# A nanobody against a Shewanella DUF4440 protein

Let's begin with a glutamate. It sits on the first helix of our target, a DUF4440 domain-containing protein from Shewanella, and places a negative charge among hydrophobic neighbours.

Here is the target: MRQTIIELELALLSPEVRCDANVLDELIHADFLEVGATGMSFGKPEVLARLPKEKPPAFKISDMQYRLLSENLAQLNYRACFKPVNEVDKRYSLRTSLWKCDGGRWQMIYHQGTPCAPFF

And here is the starting nanobody: QVQLVESGGALVQPGGSLRLSCAASGRTSSISAMRWYRQAPGKEREWVAYIRLIVGLILYEDSVKGRFTISRDDARNTVYLQMNSLKPEDTAVYYCAAGTFESFNEFKYWGQGTQVTVSS

Structure prediction before any mutation:
């Protein structure tokens, strides 16, 4: 279970998956909510429209933590770092994702990135 | 450590077929994802096919969809690329690459490449 949920998160971080709207549709829950660094909230329609058109950043992640909250609900927390293409400095954040199992299929139902100080 | 060895590259006529193999050795149980890349002379390396092994997610680059198929033989620690309906633009050195759970979407391990040439 832990390995499966982590691998689903890693799939969503990969450039090939982010460019494929059909795969995104399979991995993202209908009730998905994302809270962005600016405090704006986004649902599944906004994410499916946005991600295939973005140039995906090369994420470096570390300190992956997993919690099974119920038999159908899992939480991931991890550190993320990337350098935006047109920026000098790297951006650091703490990430939270919730994955929900409906009908035997795990889908991301929540994601939040919290900007933070650099880590090593 | 993981070592990867590609094989199966050859000269074929347009419309022909080839099957490439990527054999893994070493700490093969740590492999979480495999990619096929190709690089034509004077061009940048591009991804071709992608598989996340635990969750069974498979993706293809658009120009090879319907013609190329990735598959695996876990008993032999081998991933295959079946290439059908080959075209001159498929001419390239084909590489396989592997990522591990510890590498968090970094594809650190690469094979030496195998040459595919499609010409009359």
């Amino acid at each position: 279970m832990r390995q499966t949920i982590i691998e689903l998160e890693l799939a969503l971080l990969s450039p090939e998956v982010r460019c494929d709207a059909n795969v995104l549709d399979e991995l993202i829950h209908a009730d998905f909510l994302e809270v962005g660094a600016t405090g704006m909230s986004f649902g599944k329609p906004e994410v499916l429209a946005r991600l295939p058109k973005e140039k995906p950043p090369a994420f470096k992640i570390s300190d992956m933590q997993y919690r099974l909250l119920s038999e159908n609900l899992a939480q991931l927390n991890y550190r993320a770092c990337f350098k935006p293409v047109n920026e000098v400095d790297k951006r650091y954040s703490l990430r939270t994702s919730l994955w929900k199992c409906d009908g035997g299929r795990w889908q991301m139902i929540y994601h939040q990135g919290t900007p933070c100080a650099p880590f090593f | 450590q993981v070592q990867l060895v590609e094989s199966g590259g050859a000269l074929v006529q347009p419309g022909g077929s080839l099957r490439l193999s990527c054999a893994a050795s070493g700490r093969t149980s740590s492999i979480s994802a495999m990619r096929w890349y190709r690089q034509a002379p004077g061009k940048e390396r591009e991804w071709v096919a992608y598989i996340r092994l635990i969750v069974g997610l498979i993706l293809y680059e658009d120009s090879v969809k319907g013609r190329f198929t990735i598959s695996r033989d876990d008993a032999r620690n081998t991933v295959y690329l079946q290439m059908n309906s080959l075209k001159p633009e498929d001419t390239a050195v084909y590489y396989c690459a592997a990522g591990t759970f510890e590498s968090f979407n970094e594809f650190k391990y690469w094979g030496q490449g195998t040459q595919v040439t499609v010409s009359s």

All structures and binding outcomes here are computed rather than measured. Numbering runs sequentially along each chain, without an antibody scheme.

That glutamate is Glu7, and it starts out salt-bridged to the binder's Arg52. Further along, target Glu16 pairs with the binder's Arg35. Each design swaps residues in the best binder so far, which I'll call the template.

## CDR2 along the first helix

We start with V55I in CDR2, where valine rests against target Thr4 and Leu8. The predicted binding call is a large gain, and this becomes the template. Isoleucine keeps both neighbours and also reaches Glu7, while the binder's Tyr50 settles against target Ser14. The extra carbon probably fills space along the helix.

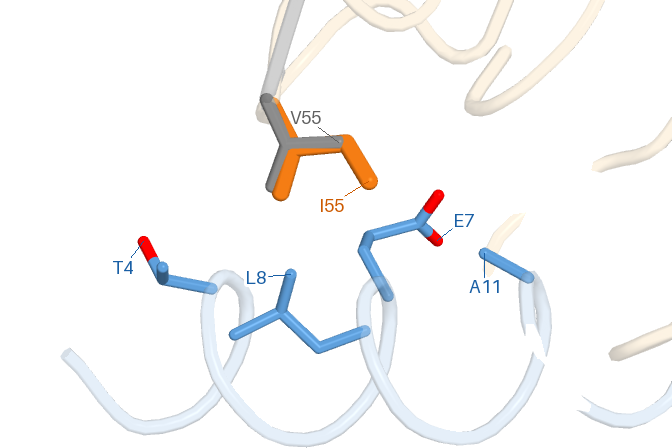
V55I beside target Thr4, Glu7, Leu8 and Ala11, with the old side chain gray, the new one orange and the target blue. Throughout, dashed lines are the polar contacts of just the one model drawn; a bond that most other predictions lack is treated as absent in the text.

Next comes L53F/I54L. The binder's Leu53 has no lasting target contact, and its Ile54 touches target Glu7. With these swaps, the modelled hold tightens, and both carry forward. Leu54 meets target Gln3 as well as Glu7, while Phe53 finds no steady partner. That points toward position 54, though this design cannot separate the two.

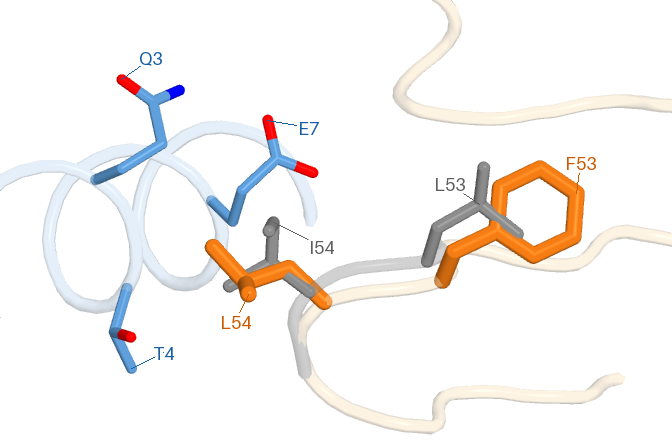
L53F/I54L with target Gln3, Thr4 and Glu7.

Now take I55W, replacing an isoleucine that lies against target Glu7 and Leu8. This variant is predicted to be a far worse binder than the template, which stays. It cannot be placed reliably on the target, so we have no contacts to read. Plausibly the indole is too bulky here.

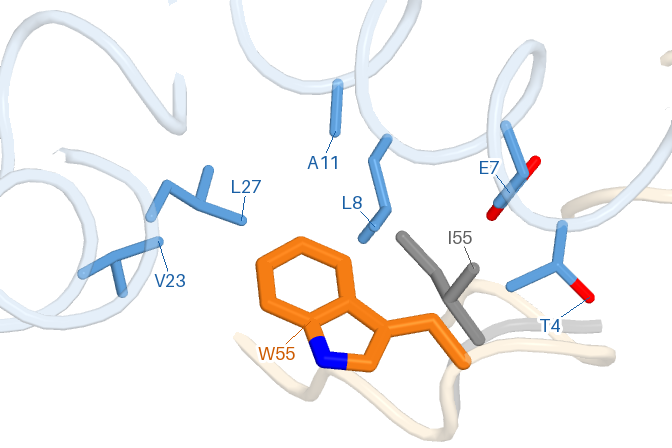
I55W among target Thr4, Glu7, Leu8, Ala11, Val23 and Leu27.

## CDR3 between helix and strand

In CDR3 we have F104L/N105L. Phe104 touches target Ile6, Leu10, Ile61 and Met64, while Asn105 touches only Leu10. Apply this pair, and binding is expected to go up, so both join the template. Leu104 keeps just Ile61, but Leu105 spreads across target Leu10, Leu13, Phe59 and Ile61. Covering that greasy patch with leucine may outweigh losing the ring, although neither swap is tested alone.

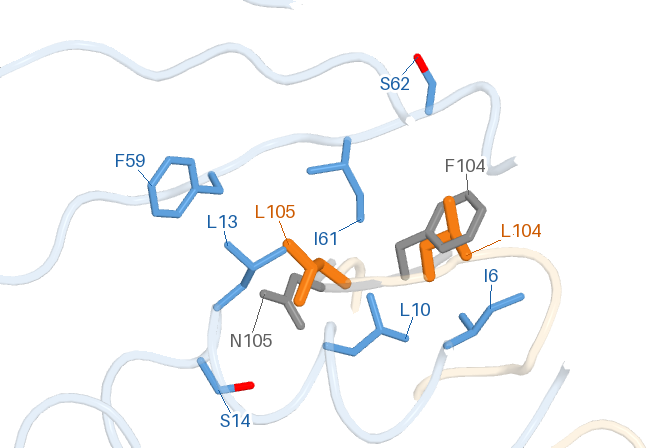
F104L/N105L with target Ile6, Leu10, Leu13, Phe59 and Ile61.

## The loops around Glu7 and Leu10

Back in CDR2, consider L54Y/I55R. Leu54 lies along target Gln3, Thr4 and Glu7, and Ile55 against Glu7 and Leu8. The change seems to hurt predicted binding badly, and we keep the template. No dependable binding arrangement emerges. A larger ring, a charge beside Leu8, or both could be responsible.

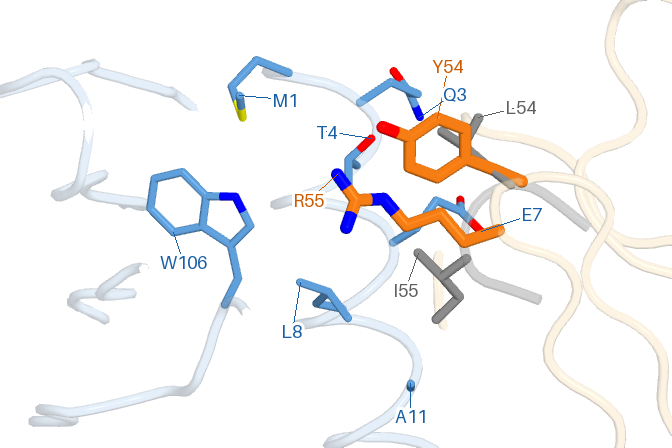
L54Y/I55R laid onto the template's pose, near target Gln3, Thr4, Glu7 and Leu8.

What about R52F/L54I? Besides its salt bridge to Glu7, the binder's Arg52 leans on target Leu10 and Ala11, while Leu54 covers Gln3, Thr4 and Glu7. Placed in the template, the pair shifts computed binding unfavorably and is dropped. Phe52 touches target Glu7, Ala11 and Val17, Ile54 loses Gln3, and backbone hydrogen bonds link binder positions 54 and 55 to Glu7. The new contacts may not repay the lost salt bridge, but either swap could contribute.

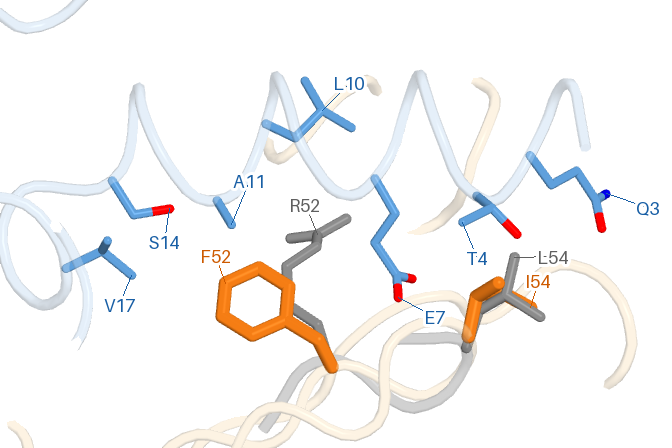
R52F/L54I with target Gln3, Thr4, Glu7, Leu10, Ala11 and Val17.

L104G changes the CDR3 leucine that meets target Ile61. The predicted call is a loss, so leucine stays. Glycine only grazes target Leu10, and the binder's Leu57 leaves target Val17. Removing the side chain probably opens a gap and makes the loop more flexible.

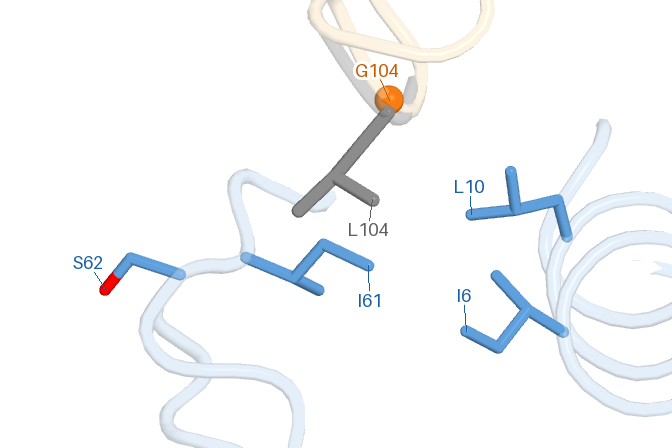
L104G with target Ile6, Leu10, Ile61 and Ser62.

I55G/F101L involves both loops: Ile55 sits on target Glu7 and Leu8, and CDR3's Phe101 on Gln3. The modelled hold loosens sharply, and neither swap is kept. The binder's position is now uncertain. Glycine would strip away packing against the helix, though the change at 101 may also matter.

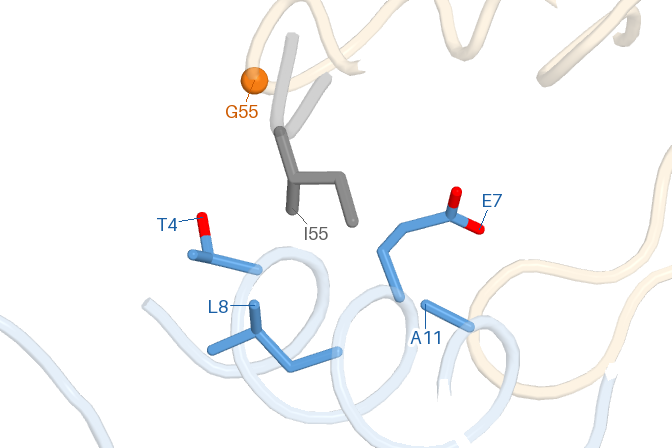
I55G laid onto the template's pose, beside target Thr4, Glu7, Leu8 and Ala11.

R52K exchanges one positive residue for another, where arginine pairs with target Glu7 and touches Leu10 and Ala11. The variant is predicted to bind far worse than the template, so arginine remains. Notice that lysine still makes the salt bridge. It loses Leu10 and Ala11, however, and the binder's Tyr50 and Leu57 lose packing against Ser14 and Val17, respectively. Charge alone is apparently insufficient. Reach along the helix may matter too, which fits the milder loss in the Phe52 design, where Ala11 stays covered.

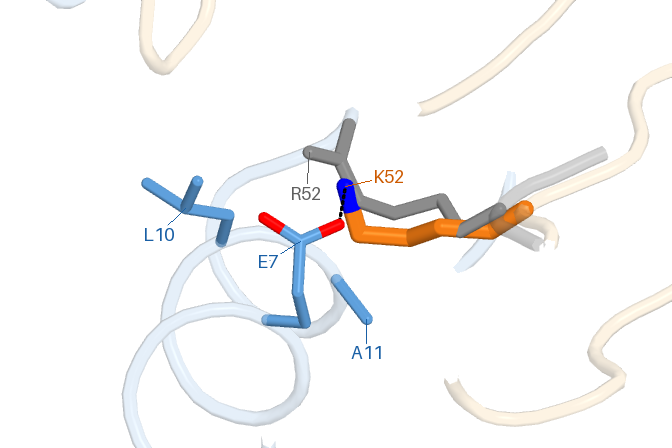
R52K with target Glu7, Leu10 and Ala11.

R52N/L104P replaces that same arginine along with the leucine on target Ile61. With both applied, expected binding goes far down, and the template stands. No trustworthy complex results. Asparagine is probably too short to do arginine's job, and proline may distort CDR3.

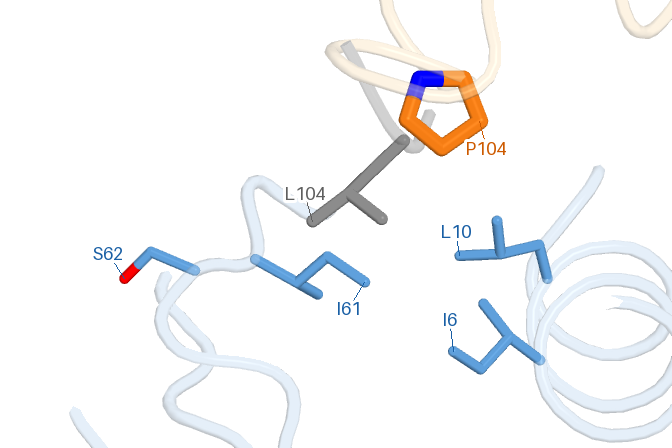
L104P with target Ile6, Leu10, Ile61 and Ser62.

Now L105Y, at the CDR3 leucine nestled among target Leu10, Leu13, Phe59 and Ile61. In the prediction this change seems to hurt, and we leave it behind. Yet tyrosine keeps all those neighbours and adds a hydrogen bond to the backbone of Leu13. The contacts don't explain the loss, though a rigid ring may simply fit less comfortably.

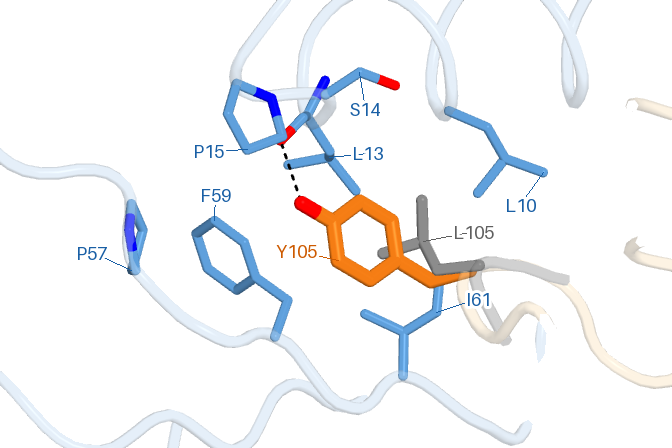
L105Y with target Leu10, Leu13, Phe59 and Ile61.

R52H/F101W alters the binder's partners for target Glu7 and Gln3, respectively. Put into the template, it shifts predicted binding strongly for the worse and is set aside. The docking is too uncertain to interpret. Histidine is shorter than arginine and mostly neutral, while tryptophan adds bulk, so either could be at fault.

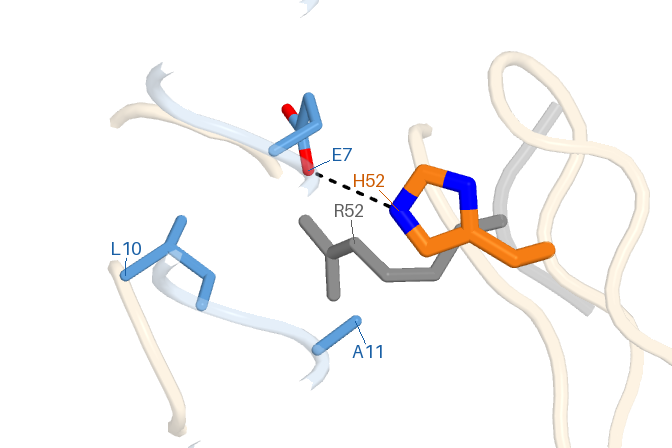
R52H with target Glu7, Leu10 and Ala11.

## CDR1 and the two glutamates

We turn to R35Y in CDR1, where arginine lies against target Glu16 and forms a salt bridge with it. The computed call is a large loss, so Arg35 stays. Tyrosine still touches Glu16 but cannot pair with its charge. The binder's Tyr50 also loses its hydrogen bond to target Ser14 and its packing against Ser14 and Glu16. Arginine probably both matches the charge and helps organise this corner.

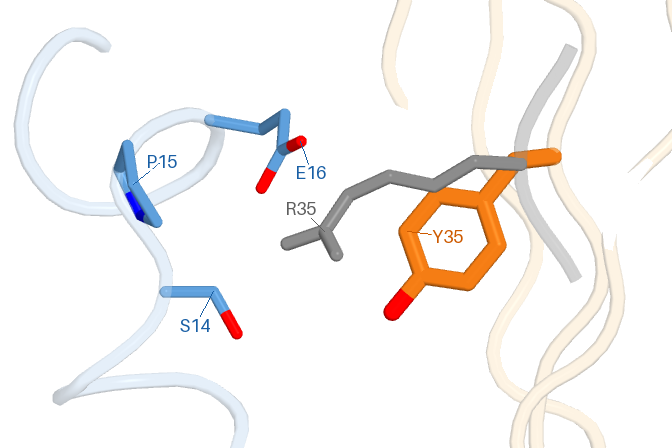
R35Y with target Ser14, Pro15 and Glu16.

In S32R/F101Y, the original CDR1 serine just brushes target Glu7, and the phenylalanine touches Gln3. The predicted hold loosens greatly, and the template is unchanged. Arg32 lies against Glu7 without forming a salt bridge, and Tyr101 keeps Gln3. Elsewhere, the binder's Tyr50 loses Glu16 and its Leu57 moves from Val17 to Val23. The binder may be shifting, but we can't say which swap causes it.

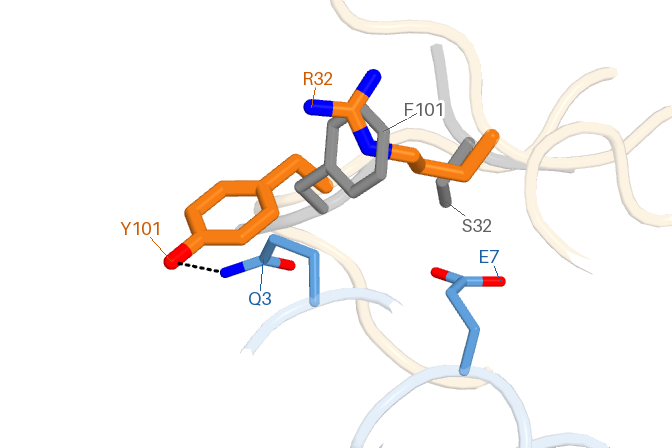
S32R/F101Y with target Gln3 and Glu7.

## Across the helical face

I55K/L59Y changes two CDR2 residues: Ile55 on target Glu7 and Leu8, and Leu59 on Glu16 and Val17. This variant is modelled as a far worse binder and isn't retained. It finds no convincing placement. Lysine might suit a nearby glutamate, but perhaps not the hydrophobic Leu8, and tyrosine could crowd its own site.

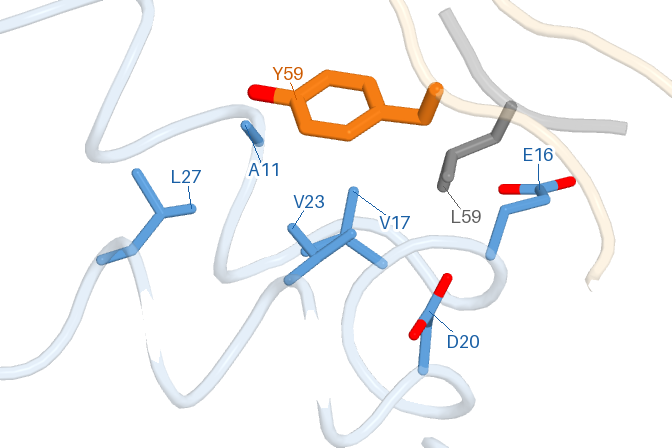
L59Y with target Glu16, Val17, Asp20 and Val23.

R52T/F101W again replaces the arginine spanning target Glu7, Leu10 and Ala11, plus the ring on Gln3. In the template, it shifts computed binding very unfavorably, so we drop it. There is no reliable geometry to inspect. Threonine lacks arginine's charge and reach, which likely matters, while tryptophan's own effect remains unknown.

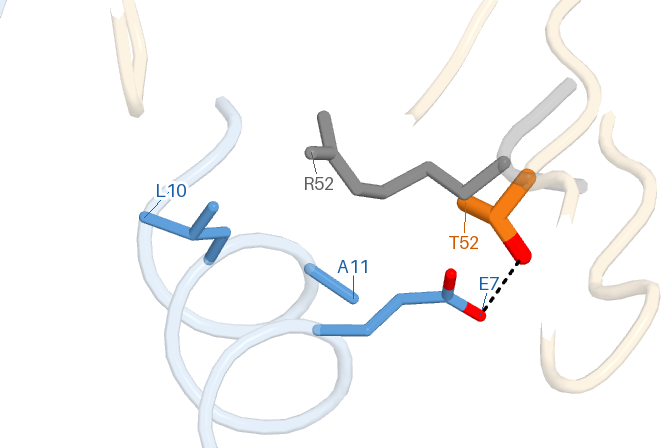
R52T with target Glu7, Leu10 and Ala11.

I55T/L104I changes the side chain on target Glu7 and Leu8 and the one on Ile61. Apply these, and predicted binding goes steeply down, leaving the template in place. The bound arrangement is unresolved. Threonine would bring a hydroxyl toward Leu8, and isoleucine's branching may sit poorly at 104, but we can't separate the two.

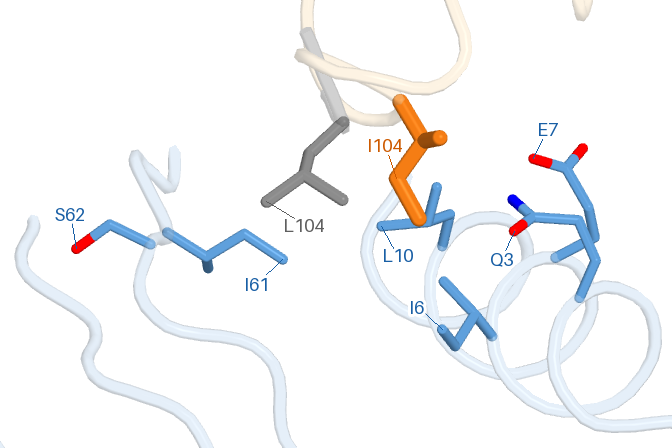
L104I laid onto the template's pose, near target Ile6, Leu10, Ile61 and Ser62.

## The whole interface

The best design of the series carries L53F/I54L/V55I/F104L/N105L and is predicted to bind far better than the start.

Its sequence is: QVQLVESGGALVQPGGSLRLSCAASGRTSSISAMRWYRQAPGKEREWVAYIRFLIGLILYEDSVKGRFTISRDDARNTVYLQMNSLKPEDTAVYYCAAGTFESLLEFKYWGQGTQVTVSS

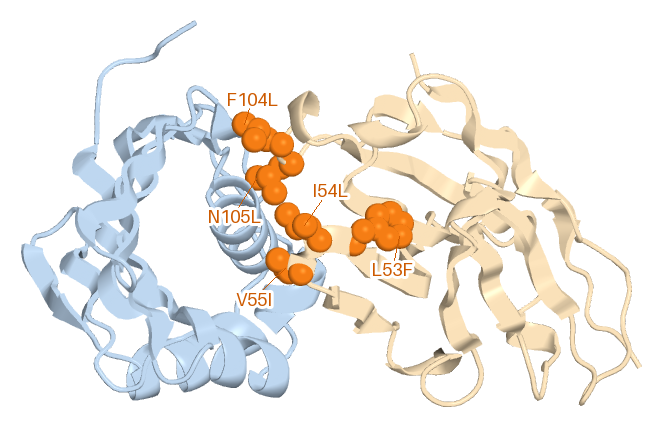
The final complex, with the target pale blue, the binder pale orange and side chains that differ from the start as orange spheres.

So what does this target want? The predictions favor an arginine for each of two glutamates: binder Arg35 for target Glu16, and binder Arg52 for Glu7, with the reach to cover Leu10 and Ala11. The binder's Trp47, Tyr50 and Leu59 surround Glu16, and Tyr50 hydrogen-bonds to target Ser14.

Around those pairs, they favor medium-sized aliphatic side chains: isoleucine at 55 against target Leu8, leucine at 104 against Ile61, and leucine at 105 in the patch formed by Leu10, Leu13, Phe59 and Ile61. The binder's Leu54 and Phe101 cover the start of the helix, although neither is tested alone.

They argue against lysine at 52, tyrosine at 35 or 105, tryptophan at 55 and glycine at 104. Charged, polar or tiny residues at 55 also look unfavorable, on the evidence of paired swaps. On this surface, a salt bridge or an added hydrogen bond seems to be worth having only when the side chain also fits.